An arginine projecting from a helix marks this site on a CoA-binding domain-containing protein from Euzebya. The binder is an antibody Fv, numbered sequentially along each chain. All structures and outcomes here are computed, and none is measured.

Target: MAVVGCSTSPMKAAHRIPLMLQQMGYDVRPVHPTATEILGVPAVPTLADLDIVPDLVVVFRPSAEAADVTRQAIWVGAAAVWLQLGITSMEAARLAADAGIDYVEDRCSGVDARSFGIDKRSVA

Starting design: VH: QVQLVQSGAEVKKPGASVKVSCKGSGYTFSESSIHWVRQAPGQRLEWIGEIDIYLDMRFYNQKFKGRVTLTVDISASTAYMELSSLRSEDTAVYYCARNGEEDGEYIDADVWGQGTLVTVSS VL: DVVMTQSPLSLPVTPGEPASISCRSSQSLVDFDGISELNWYLQKPGQSPQLLIYGASNRASGVPDRFSGSGSGTDFTLKISRVEAEDVGVYYCMQVSQFPLTFGQGTKVEIK

A model of the two together, with the target as the first chain:
Amino acid sequence: MAVVGCSTSPMKAAHRIPLMLQQMGYDVRPVHPTATEILGVPAVPTLADLDIVPDLVVVFRPSAEAADVTRQAIWVGAAAVWLQLGITSMEAARLAADAGIDYVEDRCSGVDARSFGIDKRSVA
Amino acid sequence: QVQLVQSGAEVKKPGASVKVSCKGSGYTFSESSIHWVRQAPGQRLEWIGEIDIYLDMRFYNQKFKGRVTLTVDISASTAYMELSSLRSEDTAVYYCARNGEEDGEYIDADVWGQGTLVTVSS
Amino acid sequence: DVVMTQSPLSLPVTPGEPASISCRSSQSLVDFDGISELNWYLQKPGQSPQLLIYGASNRASGVPDRFSGSGSGTDFTLKISRVEAEDVGVYYCMQVSQFPLTFGQGTKVEIK
């Protein structure tokens, strides 16, 4: 999975939740405009800079940016977009629906993965 | 009114364990974090660890590695810090502190408990 | 570990006079969005610490406006525009940028 807006700060949900997912066995790929390493793995500036097509894009950016991140996720061929808890966008939802990809908003990906034993099932 | 109430003072011998409680009220306990901090006589404040109750995550200062256990009873709105293999240098006042939340901002350690004196003497 | 260094360590003041406390970190505390992850606390005699400032410059609820925080990156300042008798105690800076969380040595403010 790719994590857009992954934080370098261990005090932030945008760091803790990706760490939790990594500890559960997910392949976490941080996307951050300037950091070169997060969670002990390489970070890339944009989704397009990934050397793989992410099956899931998890978004930790403000709601106003969510539609643009969703467009980028669709362009790189992601199967799903997940807007983290507190992040919503009517336009991101529309873009995902029009592209036929799975979409979740306003939910904690770490809590949902832990609670339901989700590796990719509720995202797909 | 947000409040953290800690258990009473304790006197322990070296090699024993202590478990300090911290009961929160006036806020949604299950959606917050509890930090544990101590202050030995004449020393600066020293962070022990954090329990993120919402994410069920625990973070420990490596200085205390293997001696500290952070737990929570959500139904009782109470966090616990257990420190084992006590030494005389563990004599300190132990504080709990919650993370605050206002208008989408998280504020680390905004409200503190009254402190619990733990005295370790032979 | 991030080392936090306060100065001065002791600050005798006359009531009504300004006070200024410095805090320096061994590395930058700035996050992704440009916020410096630094809090200031006052521990009055016989009490637990109370939050004064968060994010380097934001005054906590109920804190008098004579308290102000400034600075970014590695250098931070807490100012008290007019010290009152109730402001005596030990002032601490704390970084919340990375684990372990670390505090400065404290600055004891007292009336001379």

That arginine, target R16, forms salt bridges with heavy-chain E50 and D52, while heavy-chain L55, M57 and F59 pack around it. The light chain meets the neighboring target loop, with hydrophobic side chains against P10 and M11 and acidic ones at K12. The starting design is the first running best.

## Step 1: heavy-chain 35

The mutation is H to L at heavy-chain position 35, where histidine grazes target M11. It is computed to be roughly neutral, and the running best stands. Leucine makes no lasting target contact, suggesting that little depends on this light touch.

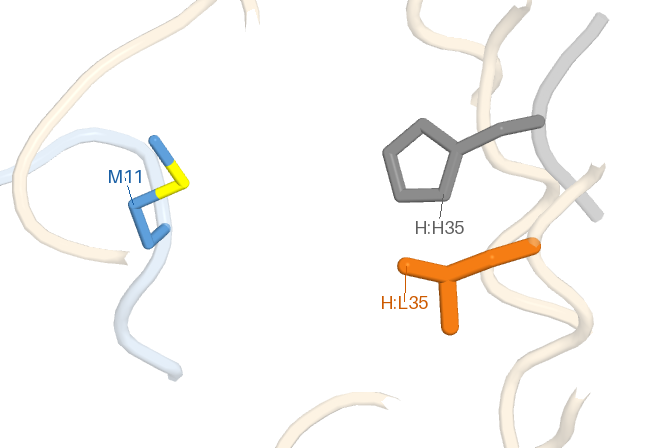
Heavy-chain H to L at position 35 near target M11, with the old side chain gray, the new one orange and the target blue. Dashes in these pictures mark polar contacts in a single prediction; some don't hold up in repeat predictions, and the text doesn't count them.

## Step 2: heavy-chain 59

F to R at heavy-chain position 59 replaces a ring lying against target R16. The calculation strongly disfavors it. No reliable binding geometry emerges, but a positive charge beside R16 probably adds repulsion while sacrificing aromatic packing.

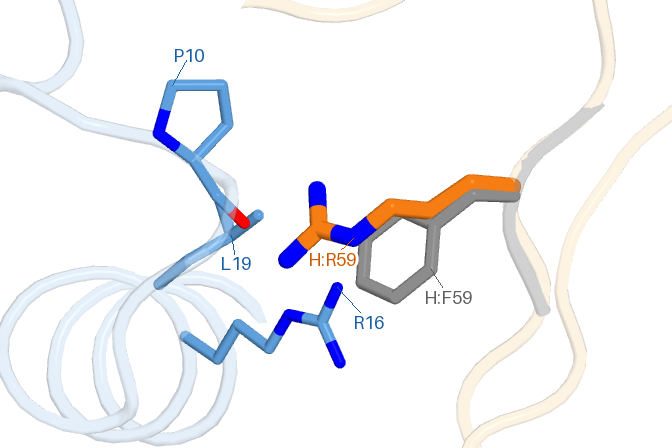
Heavy-chain F to R at position 59, with target P10, R16 and L19.

## Step 3: heavy-chain 59

F to Y at heavy-chain position 59 adds a hydroxyl to the same ring on target R16. The computed effect is about neutral, so phenylalanine stays. Tyrosine keeps the packing and hydrogen-bonds to R16, a gain perhaps offset by the cost of taking its hydroxyl out of water.

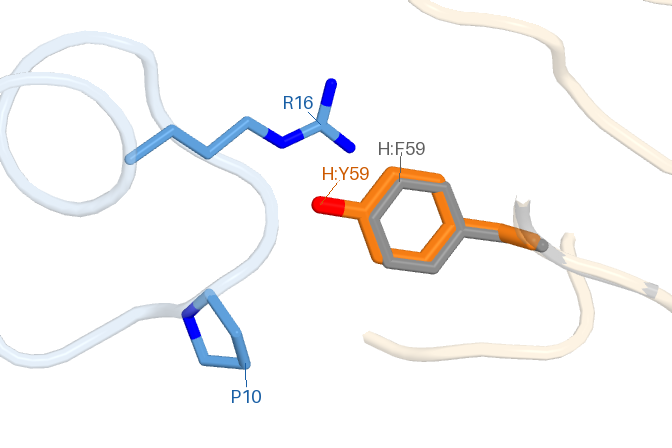
Heavy-chain F to Y at position 59, with target P10 and R16.

## Step 4: heavy-chain 59, light-chain 33 and 99

This step combines F to I at heavy-chain position 59, D to Y at light-chain position 33 and F to M at light-chain position 99. The old residues respectively cover target R16, pair with target R61 and rest on target P10 and M11. The set is computed to be highly unfavorable. The binder cannot be placed with confidence; lost rings and a lost salt bridge may both contribute.

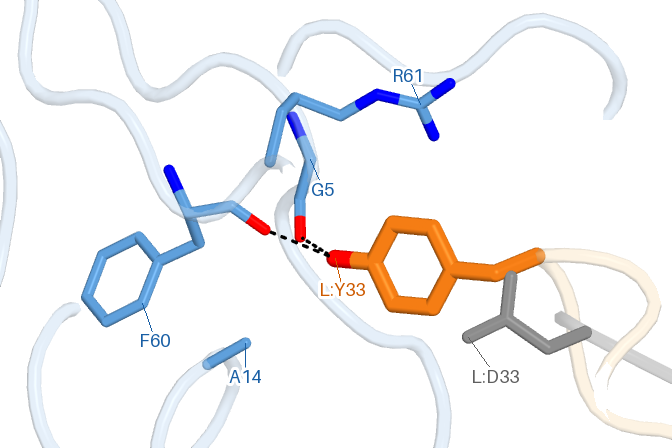
Light-chain D to Y at position 33, with target F60 and R61.

## Step 5: light-chain 96

V to Y at light-chain position 96 enlarges a residue that skims target S9 and M11. It is favored by the calculation and joins the running best. Tyrosine itself only brushes M11, so the contacts do not explain the gain.

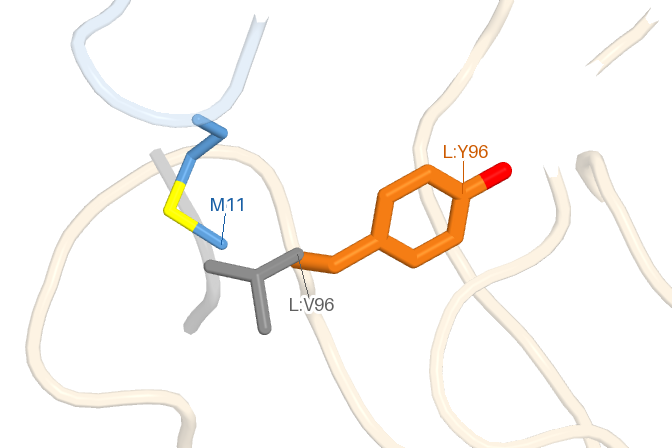
Light-chain V to Y at position 96, beside target M11.

## Step 6: light-chain 96 and 99

The light chain takes Y to F at position 96, at the fringe of target M11, and F to Y at position 99, which sits on target P10 and M11. The pair is computed to be unfavorable and is dropped. Those contacts persist, and light-chain Y99 adds a hydrogen bond to target R16, leaving the decline unexplained.

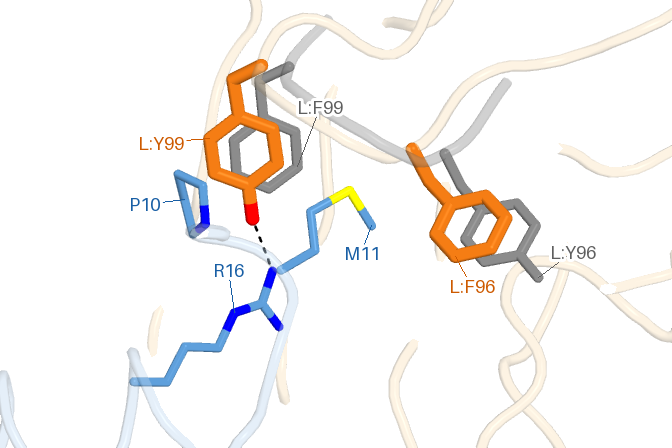
Light-chain Y to F at position 96 and F to Y at position 99, with target P10, M11 and R16.

## Step 7: light-chain 99

F to E at light-chain position 99 exchanges the ring on target P10 and M11 for an acid. The calculation disfavors it. Glutamate still reaches M11 but loses P10, and its charge probably suits this nonpolar patch poorly.

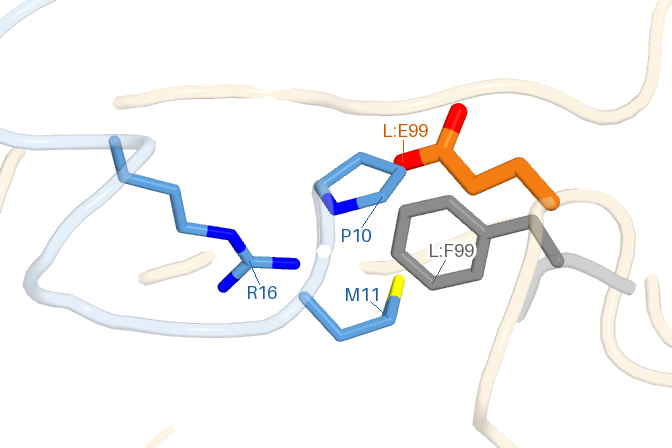
Light-chain F to E at position 99, with target P10, M11 and R16.

## Step 8: heavy-chain 50, light-chain 33 and 99

E to Y at heavy-chain position 50 and D to Q at light-chain position 33 replace the salt-bridge partners of target R16 and R61. F to D at light-chain position 99 replaces the ring over target P10 and M11. Together they are strongly disfavored by the calculation. No dependable complex is predicted, plausibly because charge pairing and packing are removed at once.

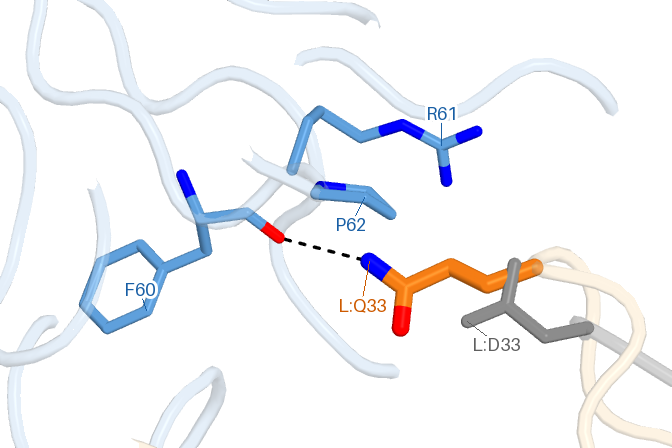
Light-chain D to Q at position 33, with target F60, R61 and P62.

## Step 9: heavy-chain 59

F to Y at heavy-chain position 59 again alters the ring against target R16, now with light-chain Y96 present. Here it is computed to be unfavorable. The binder shifts, and tyrosine packs against R16 without the hydrogen bond of step 3. The hydroxyl's effect seems to depend on the surrounding design.

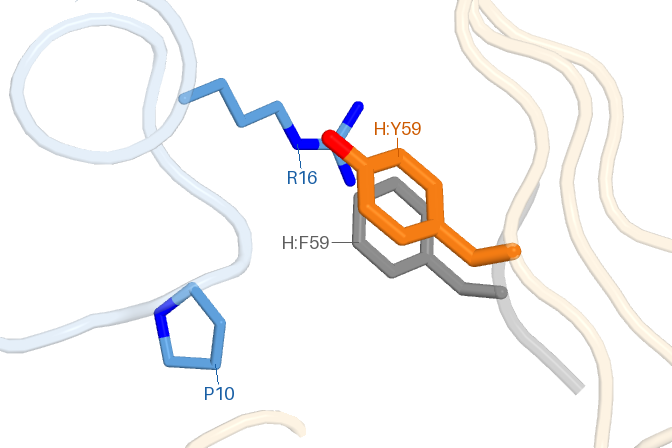
Heavy-chain F to Y at position 59, beside target P10 and R16.

## Step 10: light-chain 97 and 99

Light-chain S to T at position 97 accompanies F to Y at position 99. The serine lightly contacts target S9 and M11, and the phenylalanine covers target P10 and M11. The calculation disfavors the pair.

Threonine grazes target T8, S9 and P10, while tyrosine keeps only P10. Elsewhere, heavy-chain M57 gains packing with target M20, as do heavy-chain D108 and light-chain Y96 with target M11. Light-chain Y99, shared with step 6, is a possible cause but is never tested alone.

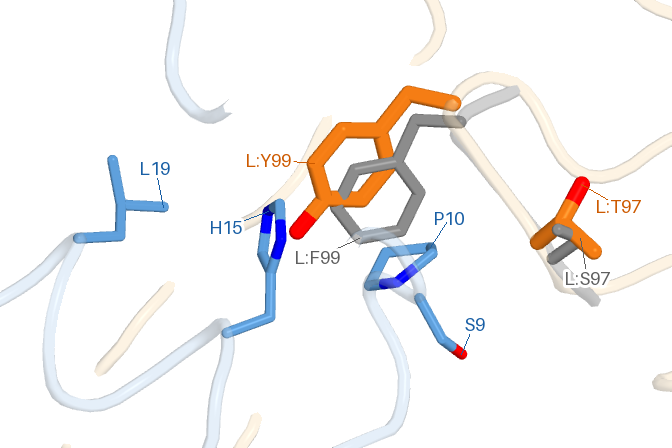
Light-chain S to T at position 97 and F to Y at position 99, with target S9, P10, H15 and L19.

## Step 11: heavy-chain 52 and 59, light-chain 31

Heavy-chain D to Q at position 52 and F to Q at position 59 replace an acid and a ring that engage target R16. Light-chain D to W at position 31 replaces an acid that packs and pairs with target K12. The combination is computed to be very unfavorable. The binder's placement becomes uncertain, possibly because both basic target residues lose partners.

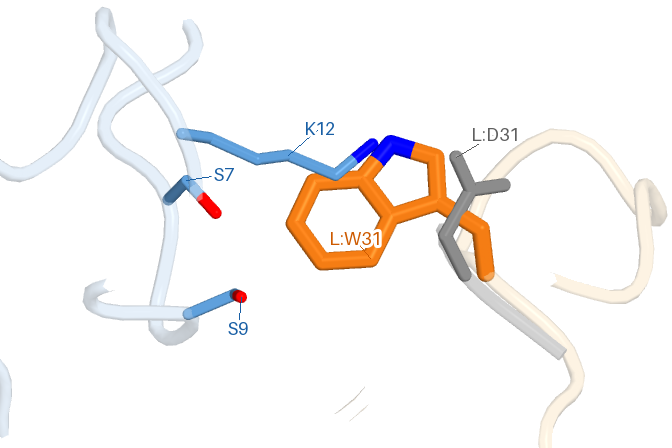
Light-chain D to W at position 31, with target S7, S9 and K12.

## Step 12: light-chain 37

E to D at light-chain position 37 shortens an acid that forms a salt bridge with target K12. This is disfavored by the calculation, leaving the step 5 design as the running best. Aspartate keeps the bridge, so the contacts offer no clear reason.

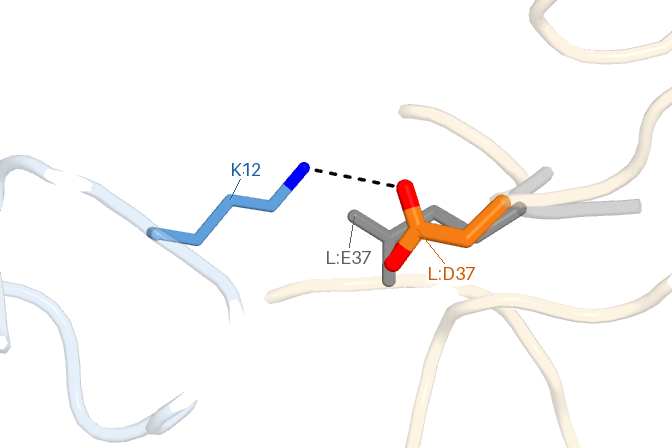
Light-chain E to D at position 37, beside target K12.

## Step 13: heavy-chain 106 and 108, light-chain 35

The mutations are heavy-chain Y to P at position 106 and D to P at position 108, with light-chain I to D at position 35. None of the old residues touches the target consistently. The set is computed to be favorable and is carried forward.

Both prolines, in CDR-H3, pack against target M11, as heavy-chain H35 and light-chain Y96 now do. Light-chain D35 has no stable contact. Light-chain E37 trades its salt bridge with target K12 for a hydrogen bond to target S9, and heavy-chain Y54 loses target L85 and C108. The prolines may stiffen their loop and give M11 a nonpolar enclosure, though no mutation is isolated.

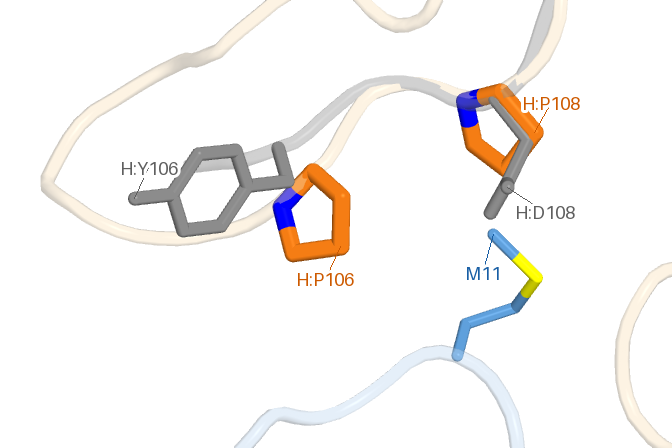
Heavy-chain Y to P at position 106 and D to P at position 108, with target M11.

## Step 14: light-chain 32 and 33

Light-chain F to S at position 32 comes with D to E at position 33. The phenylalanine lies against target H32 and P33, and the aspartate by now only brushes target K12. The calculation favors the pair, which enters the running best.

Serine hydrogen-bonds to target S7 and T8, including the T8 backbone. It also nestles against target T8 and H32 and bonds to both through its own backbone. Glutamate just reaches target C6, K12 and H32. Target K12 gains a salt bridge with light-chain D35 and packing from heavy-chain E105, light-chain D31 settles against target S9, and heavy-chain H35 loses its packing with target M11. A small polar residue probably lets CDR-L1 approach more closely, but either mutation could contribute.

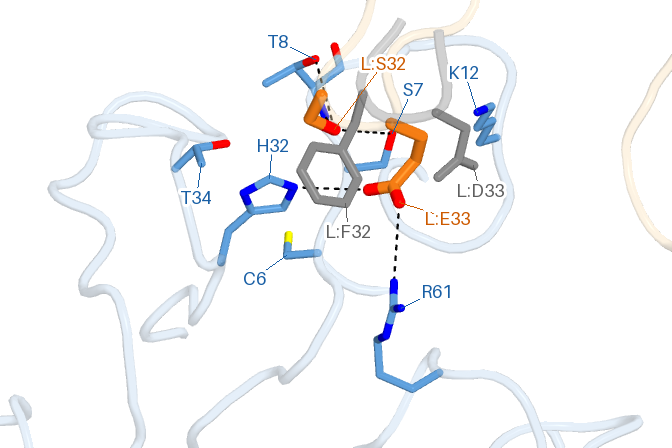
Light-chain F to S at position 32 and D to E at position 33, with target S7, T8, K12 and H32.

## What the predictions favor

The step 14 design is the overall best, carrying the mutations of steps 5, 13 and 14. The calculation strongly favors it over the start, with moderate confidence in its interface.

Best design: VH: QVQLVQSGAEVKKPGASVKVSCKGSGYTFSESSIHWVRQAPGQRLEWIGEIDIYLDMRFYNQKFKGRVTLTVDISASTAYMELSSLRSEDTAVYYCARNGEEDGEPIPADVWGQGTLVTVSS VL: DVVMTQSPLSLPVTPGEPASISCRSSQSLVDSEGDSELNWYLQKPGQSPQLLIYGASNRASGVPDRFSGSGSGTDFTLKISRVEAEDVGVYYCMQYSQFPLTFGQGTKVEIK

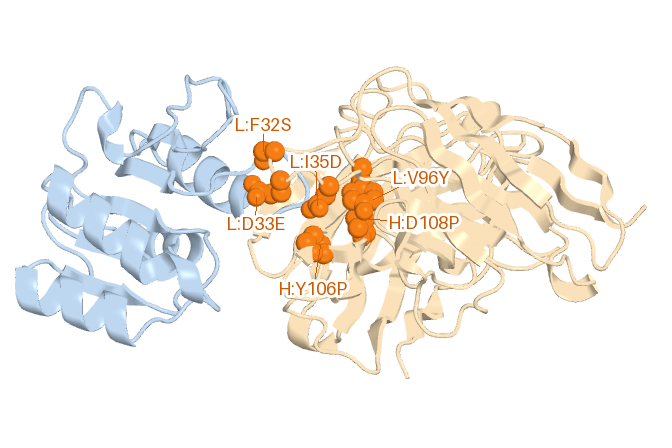
The whole complex, with the target pale blue, the binder pale orange and side chains that differ from the start as orange spheres.

At target R16, the predictions favor acids at heavy-chain 50 and 52, though these are changed only in combinations, and phenylalanine at heavy-chain 59. Heavy-chain Y54, L55 and M57 supply hydrophobic packing on the target helices and remain unvaried.

Target P10 and M11 appear to want rings: light-chain F99 across both, with light-chain Y96 and heavy-chain P106 and P108 around M11. The polar part of that loop is matched by light-chain S32 at target S7 and T8, light-chain E37 at target S9, and light-chain D31 and D35 at target K12. A salt bridge to target R61 seems dispensable, since the best design lacks one.

The predictions argue against arginine at heavy-chain 59, glutamate at light-chain 99, shortening light-chain E37, and removing several charge pairs and rings together. Tyrosine at heavy-chain 59 or light-chain 99 appears in no favored variant, even when it adds a hydrogen bond.